Mutating an antibody Fv against endoribonuclease VapD

The target is endoribonuclease VapD from Pseudomonadota: MFAIAFDLVVADTTKNHPKGVAQAYADIRNTLTRFGFEWRQGSLYTTDKDDLANLFAAIMALKALPWFPASVRDIRAFKIEHWSDFTTLVKN

The starting Fv, numbered sequentially along each chain, is: VH: QVQLVQSGAEVKKPGASVKVSCKASGYTFADYFMHWVRQAPGQGLEWMGYIYPKYDVIKYNEKFKGKATMTSDTSASTAYMELSSLRSDDTAVYYCAREDPNGGFALDYWGQGTTVTVSS VL: DIVMTQSPSTLSASVGDRVTITCKASQSIEGSVAWYQQKPGKAPKLLISDADDLESGVPSRFSGSGSGTEFTLTISSLQPDDFATYFCQQNFYLPFTFGQGTKLEIK

Here is the predicted structure of the unmutated complex.
Amino acid sequence: MFAIAFDLVVADTTKNHPKGVAQAYADIRNTLTRFGFEWRQGSLYTTDKDDLANLFAAIMALKALPWFPASVRDIRAFKIEHWSDFTTLVKN
Amino acid sequence: QVQLVQSGAEVKKPGASVKVSCKASGYTFADYFMHWVRQAPGQGLEWMGYIYPKYDVIKYNEKFKGKATMTSDTSASTAYMELSSLRSDDTAVYYCAREDPNGGFALDYWGQGTTVTVSS
Amino acid sequence: DIVMTQSPSTLSASVGDRVTITCKASQSIEGSVAWYQQKPGKAPKLLISDADDLESGVPSRFSGSGSGTEFTLTISSLQPDDFATYFCQQNFYLPFTFGQGTKLEIK
């Protein structure tokens, strides 16, 4: 399972994206879903595809967004074995 | 001027296969997603899947997995969709349609459609 | 799958009328809606992307609005060329889905 995590600089994203920060996050989601990534929380996406070429294609698709290179603070990918949601456990 | 020109109408018997082509011109074929959409007679539109030729990324609507096979030939600027084991309910018009990955996630240019008729 | 429900299914109106077609998503899709026009025997034509972005070459009498679960397509002054079926589409969640269509009939 691959994960992508990123941070946007809010000030730069507001400046560089024609429709603002909310649309910027939507555009990233729309881009990553094309490559089989699913949103988990915040800026974290995962995919069950064990395909490094697909991961690279997804990263390159984000780079191709005109506003993204100047607005991203960082973007990292890593391999994980397991994803668990402890929200209900912790809140109760 | 962006154009998507599809292959001609097909009449098939149940159990046969058909391969529909979609030749693109007026843009760099590999840089855009190509979608396939079907419309049964008198019905609405149904998304079948897409191919992104640049990185050979393919996604099917689960409904058509095993029925449809999408491929592309970048050197010919042509996308293909093959339908296997045809049944009468595969009778429809099949469209190819382009999506720009750099913004606007809508289908901005459409082929003229290919009518596939499956009759026993 | 996200269900896109259009209303009305059929709309009769006169030239010069203001018409509104609505599309309701079964869950939030933010602004990820497109609108298409389809004339009999023709391929669909994109009118609007991202809920409110008018495509180049589309007449300014067409406009879109909405976010979340409710979206509208408005024609401010209906013309004879606007006789068609209109579809909304969500492109936020896979599989992408279309509304069932609205047939606009001009008197």

Every structure and every effect on binding below is computed by a model rather than measured.

1. What does heavy-chain N102A do? It is predicted to improve binding and becomes the baseline. The asparagine in CDR-H3 only grazes target L65 and P66, and alanine brushes the same pair plus A64. A small nonpolar side chain may suit this hydrophobic patch better than an amide, though such faint contacts explain little.

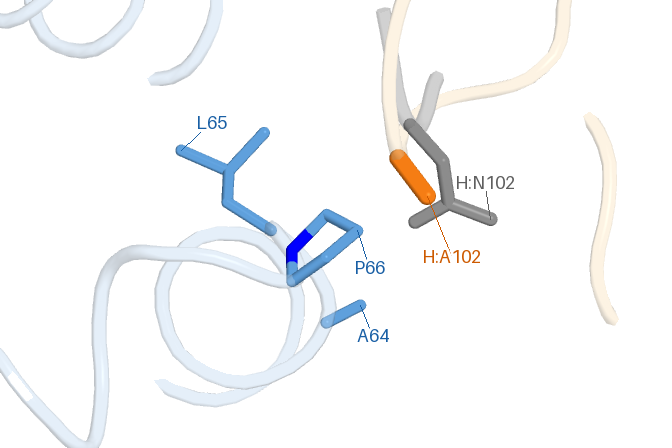
Heavy-chain N102A is shown with the old side chain in gray, the new one in orange, and target A64, L65 and P66 in blue. In every panel, a dashed line is a polar contact in that particular model; the text goes by what most predictions agree on, which may be fewer bonds.

2. How does heavy-chain Y55T fare? By the model, this variant is far more likely to bind, and it is carried forward. The CDR-H2 tyrosine lies against target F56, A57 and M60. Threonine instead sits against target A53 and N54, with a hydrogen bond to N54 and a backbone hydrogen bond to K49. Heavy-chain Y52, V57 and P101 also gain contacts with target A57, K49 and F35, respectively, suggesting that the smaller residue lets the surrounding loops settle closer.

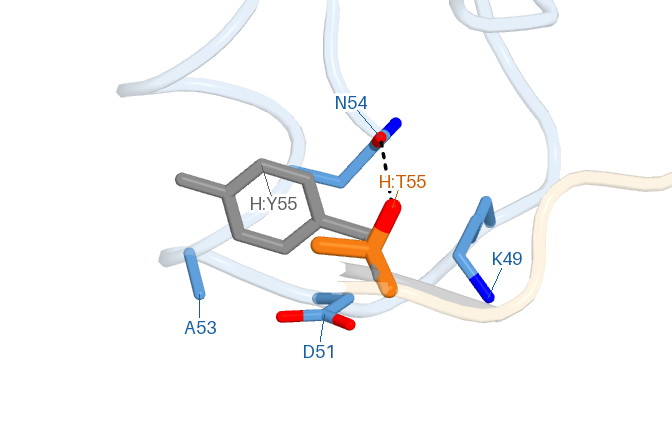
Heavy-chain Y55T appears with target K49, D51, A53 and N54, the old binder laid onto the new pose.

3. What happens when heavy-chain T55Q and V57Y come together? The pair is predicted to impair binding greatly, so the baseline stands. Glutamine still touches target A53 but loses the hydrogen bonds to K49 and N54. Its CDR-H2 neighbor reaches target F35 and K49 as either valine or tyrosine, while heavy-chain Y52 parts from target A57. The lost bonds are a plausible cause, but neither mutation is tested alone.

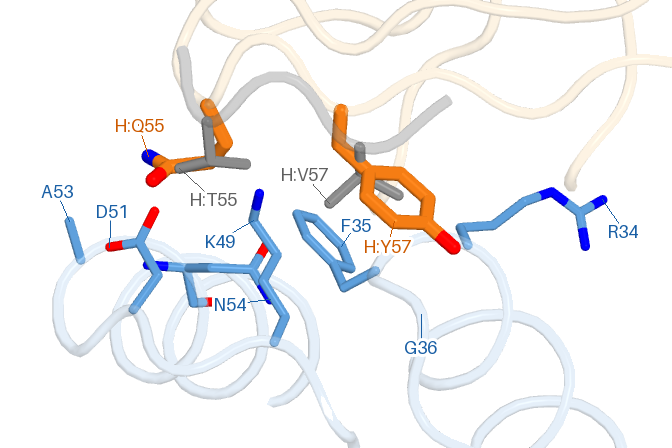
Heavy-chain T55Q and V57Y are drawn with target residues including F35, K49, A53 and N54.

4. What about heavy-chain P101T with F105V? The model makes binding far less likely, and both CDR-H3 mutations are dropped. Phenylalanine spans target D27, N30, T31 and R34, whereas valine reaches only R34. Threonine gives up proline's contact with target F35, and light-chain N91 and F92 lose contacts along the same helix. Valine may be too short to cover this surface, although the two effects cannot be separated.

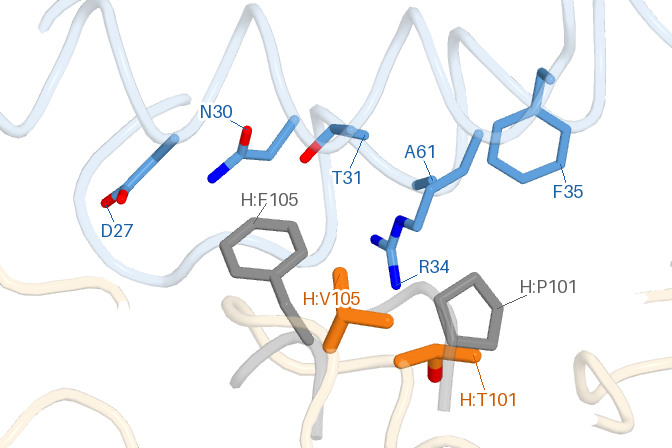
Heavy-chain P101T and F105V are shown with target D27, N30, T31, R34, F35 and A61.

5. How does the design respond to heavy-chain Y52R? Predicted binding is severely impaired, so tyrosine stays. Its ring in CDR-H2 rests on target F35 and A57, and arginine keeps only F35. Heavy-chain T55 also loses its contact with target A53 and its hydrogen bond to N54. A flexible, charged side chain seems a poor substitute for a ring on this nonpolar patch.

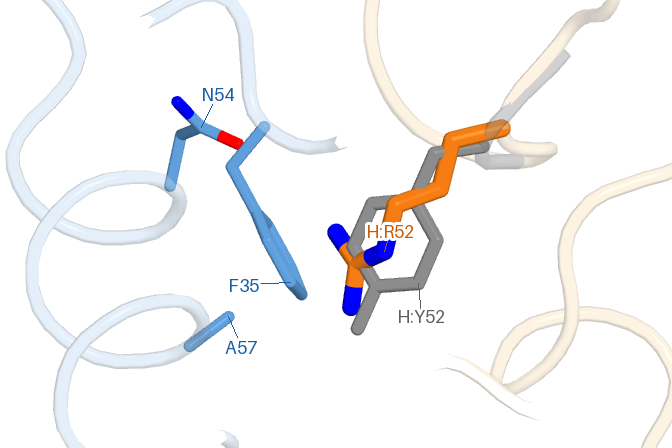
Heavy-chain Y52R is shown beside target F35, N54 and A57.

6. What comes of pairing heavy-chain P101I with light-chain F96M? Together they are predicted to improve binding, and both join the baseline. Isoleucine trades proline's contact with target F35 for T31 and R34, while methionine in CDR-L3 only skims R34, where phenylalanine rested against it. Light-chain S32 switches its hydrogen bond from target N30 to Q23, light-chain N91 gains a backbone hydrogen bond to target N30, and heavy-chain F105 leaves target R34. The fit along the helix shifts, and neither mutation can take sole credit.

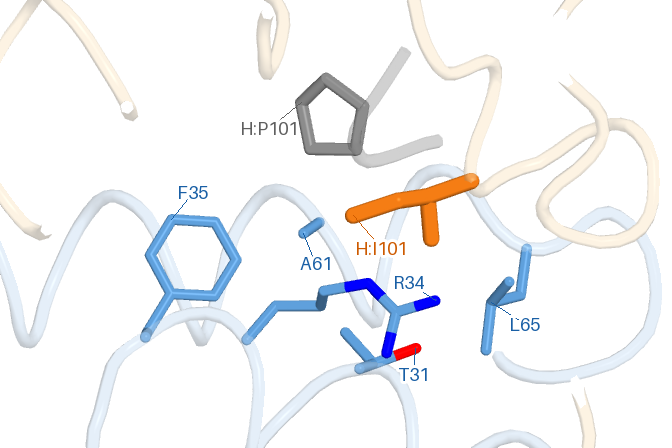
Heavy-chain P101I appears with target T31, R34, F35, A61 and L65.

7. What is the effect of heavy-chain D56E? Predicted binding is essentially unchanged, and the baseline keeps aspartate. This CDR-H2 residue scarcely reaches target K49, and the longer glutamate finds no stable partner. Neither acid appears to contribute much to the interface.

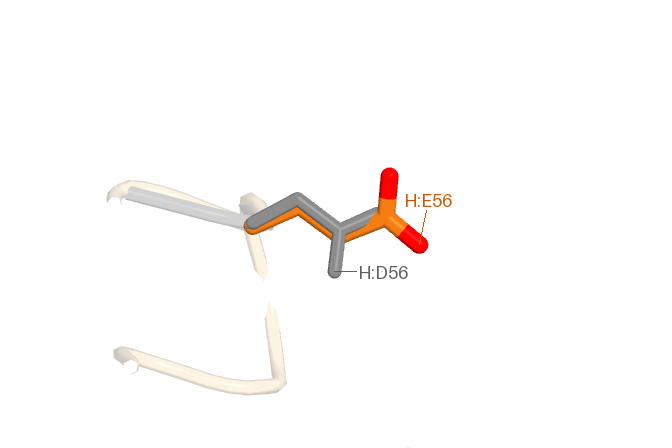
Heavy-chain D56E is shown with no target residue close enough to draw.

8. Where does heavy-chain T55Y lead? The variant is far less likely to bind, by the model, and is set aside. Tyrosine returns to target F56, A57 and M60, giving up the hydrogen bonds to K49 and N54. Heavy-chain Y52, V57 and E99 each lose a contact, which gains at heavy-chain I101 and A102 evidently do not offset. The preference seen in trial 2 therefore holds in the newer baseline.

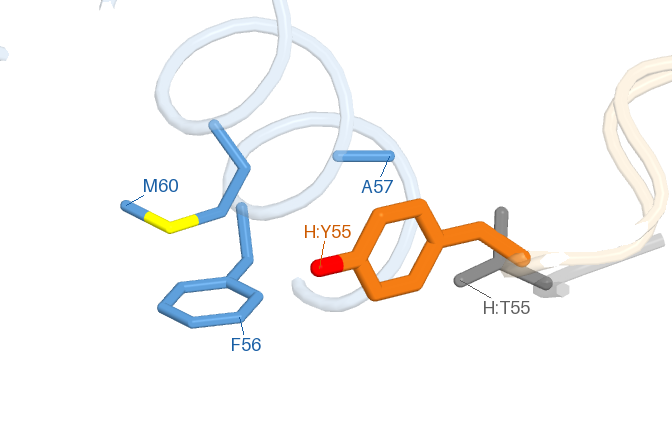
Heavy-chain T55Y appears with target F56, A57 and M60, the old binder laid onto the new pose.

9. What does light-chain Y93I change? The model finds binding about as likely as before, so the baseline stays. Tyrosine in CDR-L3 leans on target R29, whereas isoleucine only brushes R29 and N30. Light-chain E30 gains contacts with target A22 and Q23, which may compensate, or the ring may simply matter little.

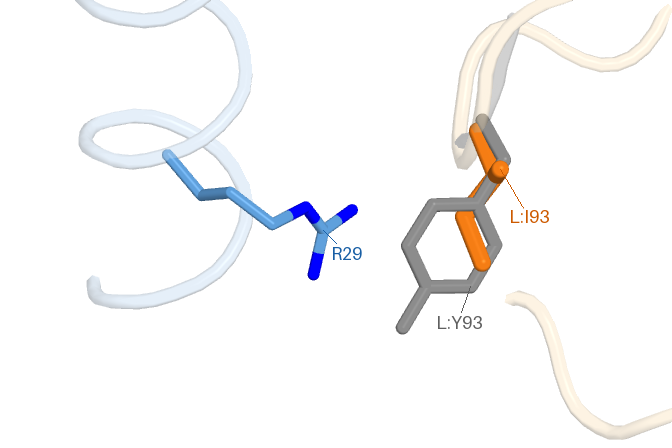
Light-chain Y93I is drawn beside target R29.

10. How does heavy-chain F33E turn out? It is predicted to impair binding severely and is rejected. The CDR-H1 phenylalanine lies against target R34 and F35. Glutamate might seem a natural partner for arginine, but the variant cannot be placed reliably, so its contacts are unknown. Losing the ring and putting a charge beside target F35 is a plausible cost.

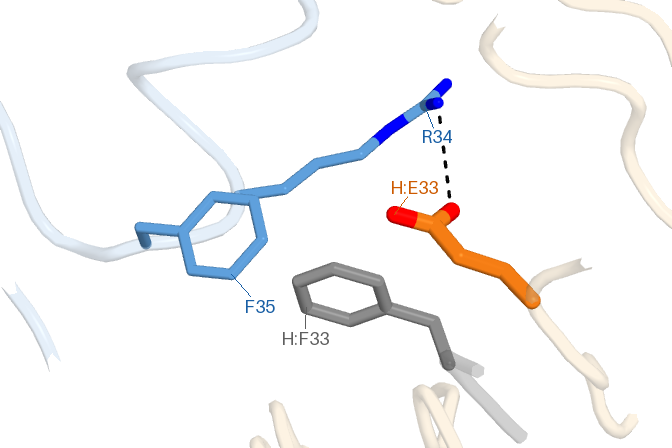
Heavy-chain F33E is shown with target R34 and F35.

11. What follows from light-chain Y93R? Predicted binding holds about level, and tyrosine is retained. Arginine lies against target R29 as tyrosine does, although this brings two positive charges close together, and light-chain E30 gains a contact with target A22. Together with trial 9, this suggests a position that tolerates quite different side chains.

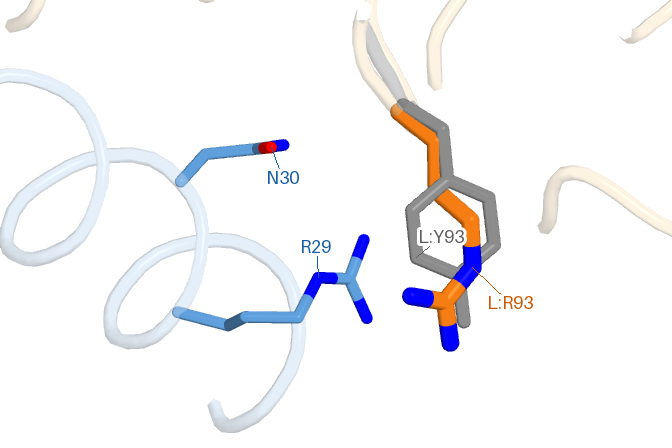
Light-chain Y93R appears next to target R29 and N30.

12. How does heavy-chain E99D compare with the baseline? By the model it is less likely to bind, so glutamate stays in CDR-H3. Both acids touch target R34 and form a salt bridge with it, and heavy-chain F105 even gains contacts with that arginine. The contacts do not explain the decline, though the shorter aspartate may hold the bridge in a poorer geometry.

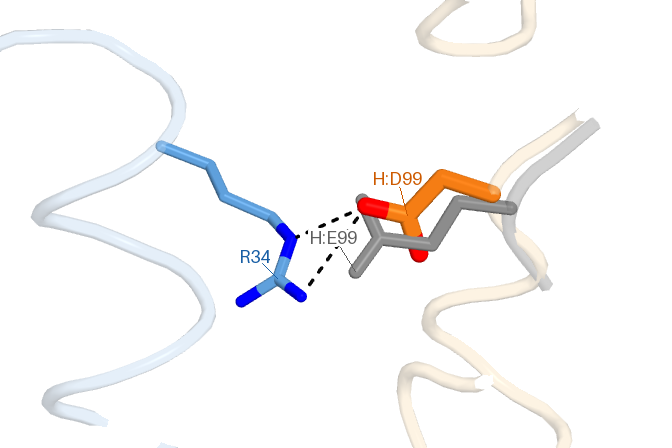
Heavy-chain E99D is drawn with target R34.

13. What do heavy-chain T55M and light-chain E30V do together? They greatly impair predicted binding, and neither is kept. Methionine touches target A53 and A57 but loses threonine's hydrogen bonds, and heavy-chain Y52 parts from target A57. Valine in CDR-L1 sits against target A22, Q23 and A26, where glutamate only grazed the first two, while light-chain D50 comes near the like-charged target D27. Either the lost bonds or that repulsion could contribute.

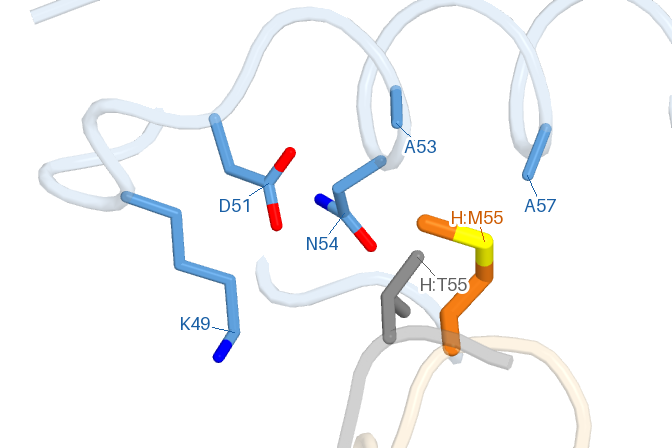
Heavy-chain T55M is shown with target K49, D51, A53, N54 and A57.

14. What happens with heavy-chain I101S? Binding becomes less likely in the model, and isoleucine remains. It rests on target T31 and R34, while serine makes no lasting contact. Nonpolar bulk appears useful here, probably because it can reach the threonine's methyl group and the arginine's hydrocarbon stem.

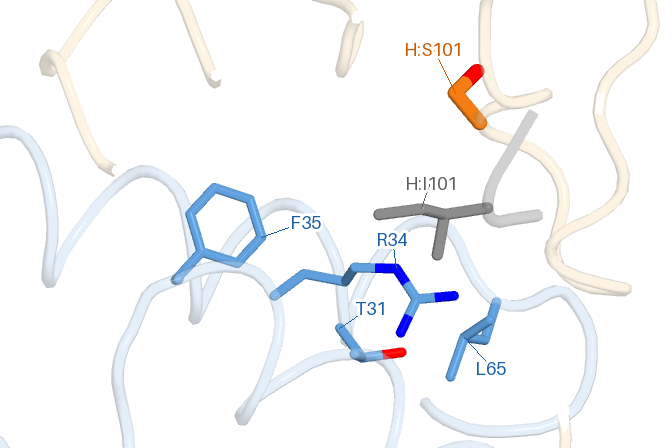
Heavy-chain I101S appears with target T31, R34, F35 and L65.

15. How do heavy-chain E99Q and light-chain M96Y fare as a pair? They are predicted to impair binding sharply, leaving the baseline in place. Glutamine removes the charge behind the salt bridge to target R34, and tyrosine adds bulk where methionine skims that same arginine. Either could be responsible, and the modelled complex is too uncertain to show new contacts.

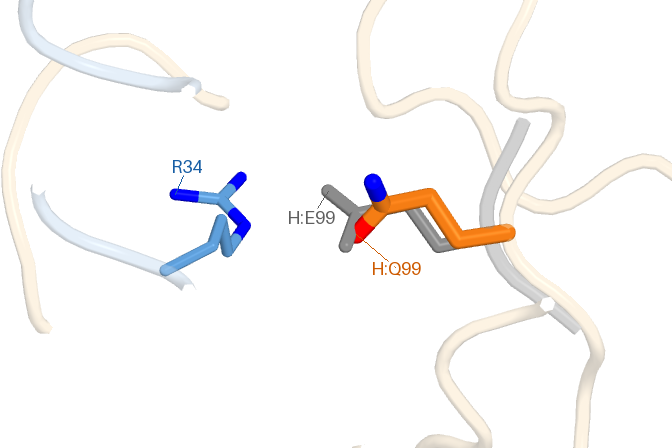
Heavy-chain E99Q is shown with target R34, the variant laid onto the earlier design's pose.

The best design overall comes from trial 6 and carries heavy-chain Y55T, P101I and N102A with light-chain F96M. Its interface is confidently predicted, and by the model it is far more likely to bind than the start.

Its sequence is: VH: QVQLVQSGAEVKKPGASVKVSCKASGYTFADYFMHWVRQAPGQGLEWMGYIYPKTDVIKYNEKFKGKATMTSDTSASTAYMELSSLRSDDTAVYYCAREDIAGGFALDYWGQGTTVTVSS VL: DIVMTQSPSTLSASVGDRVTITCKASQSIEGSVAWYQQKPGKAPKLLISDADDLESGVPSRFSGSGSGTEFTLTISSLQPDDFATYFCQQNFYLPMTFGQGTKLEIK

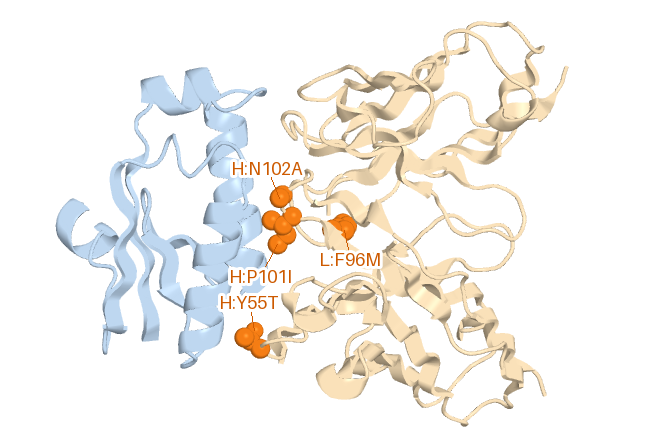
The whole final complex shows the target in pale blue, the binder in pale orange, and side chains that differ from the start as orange spheres.

Against VapD, the predictions favor a binder built around target R34 and F35. On the heavy chain, that means glutamate at 99 for the salt bridge, aromatic rings at 33 and 52, and a sizeable nonpolar residue at 101, with Y50 and V57 completing the surroundings. They also favor a small, hydrogen-bonding threonine at heavy-chain 55, facing target K49, A53 and N54. Alanine is preferred to asparagine at heavy-chain 102, and the ring at 105 probably helps cover target D27, N30 and T31.

On the light chain, D52 and D53 form salt bridges with target K19, while G31, S32, N91 and F92 hydrogen-bond along the target helix, though no trial mutates them. Light-chain 93 and heavy-chain 56 tolerate the substitutions tried. The predictions argue against larger side chains at heavy-chain 55, charges in place of the rings at 33 and 52, and shorter side chains at 99 and 101.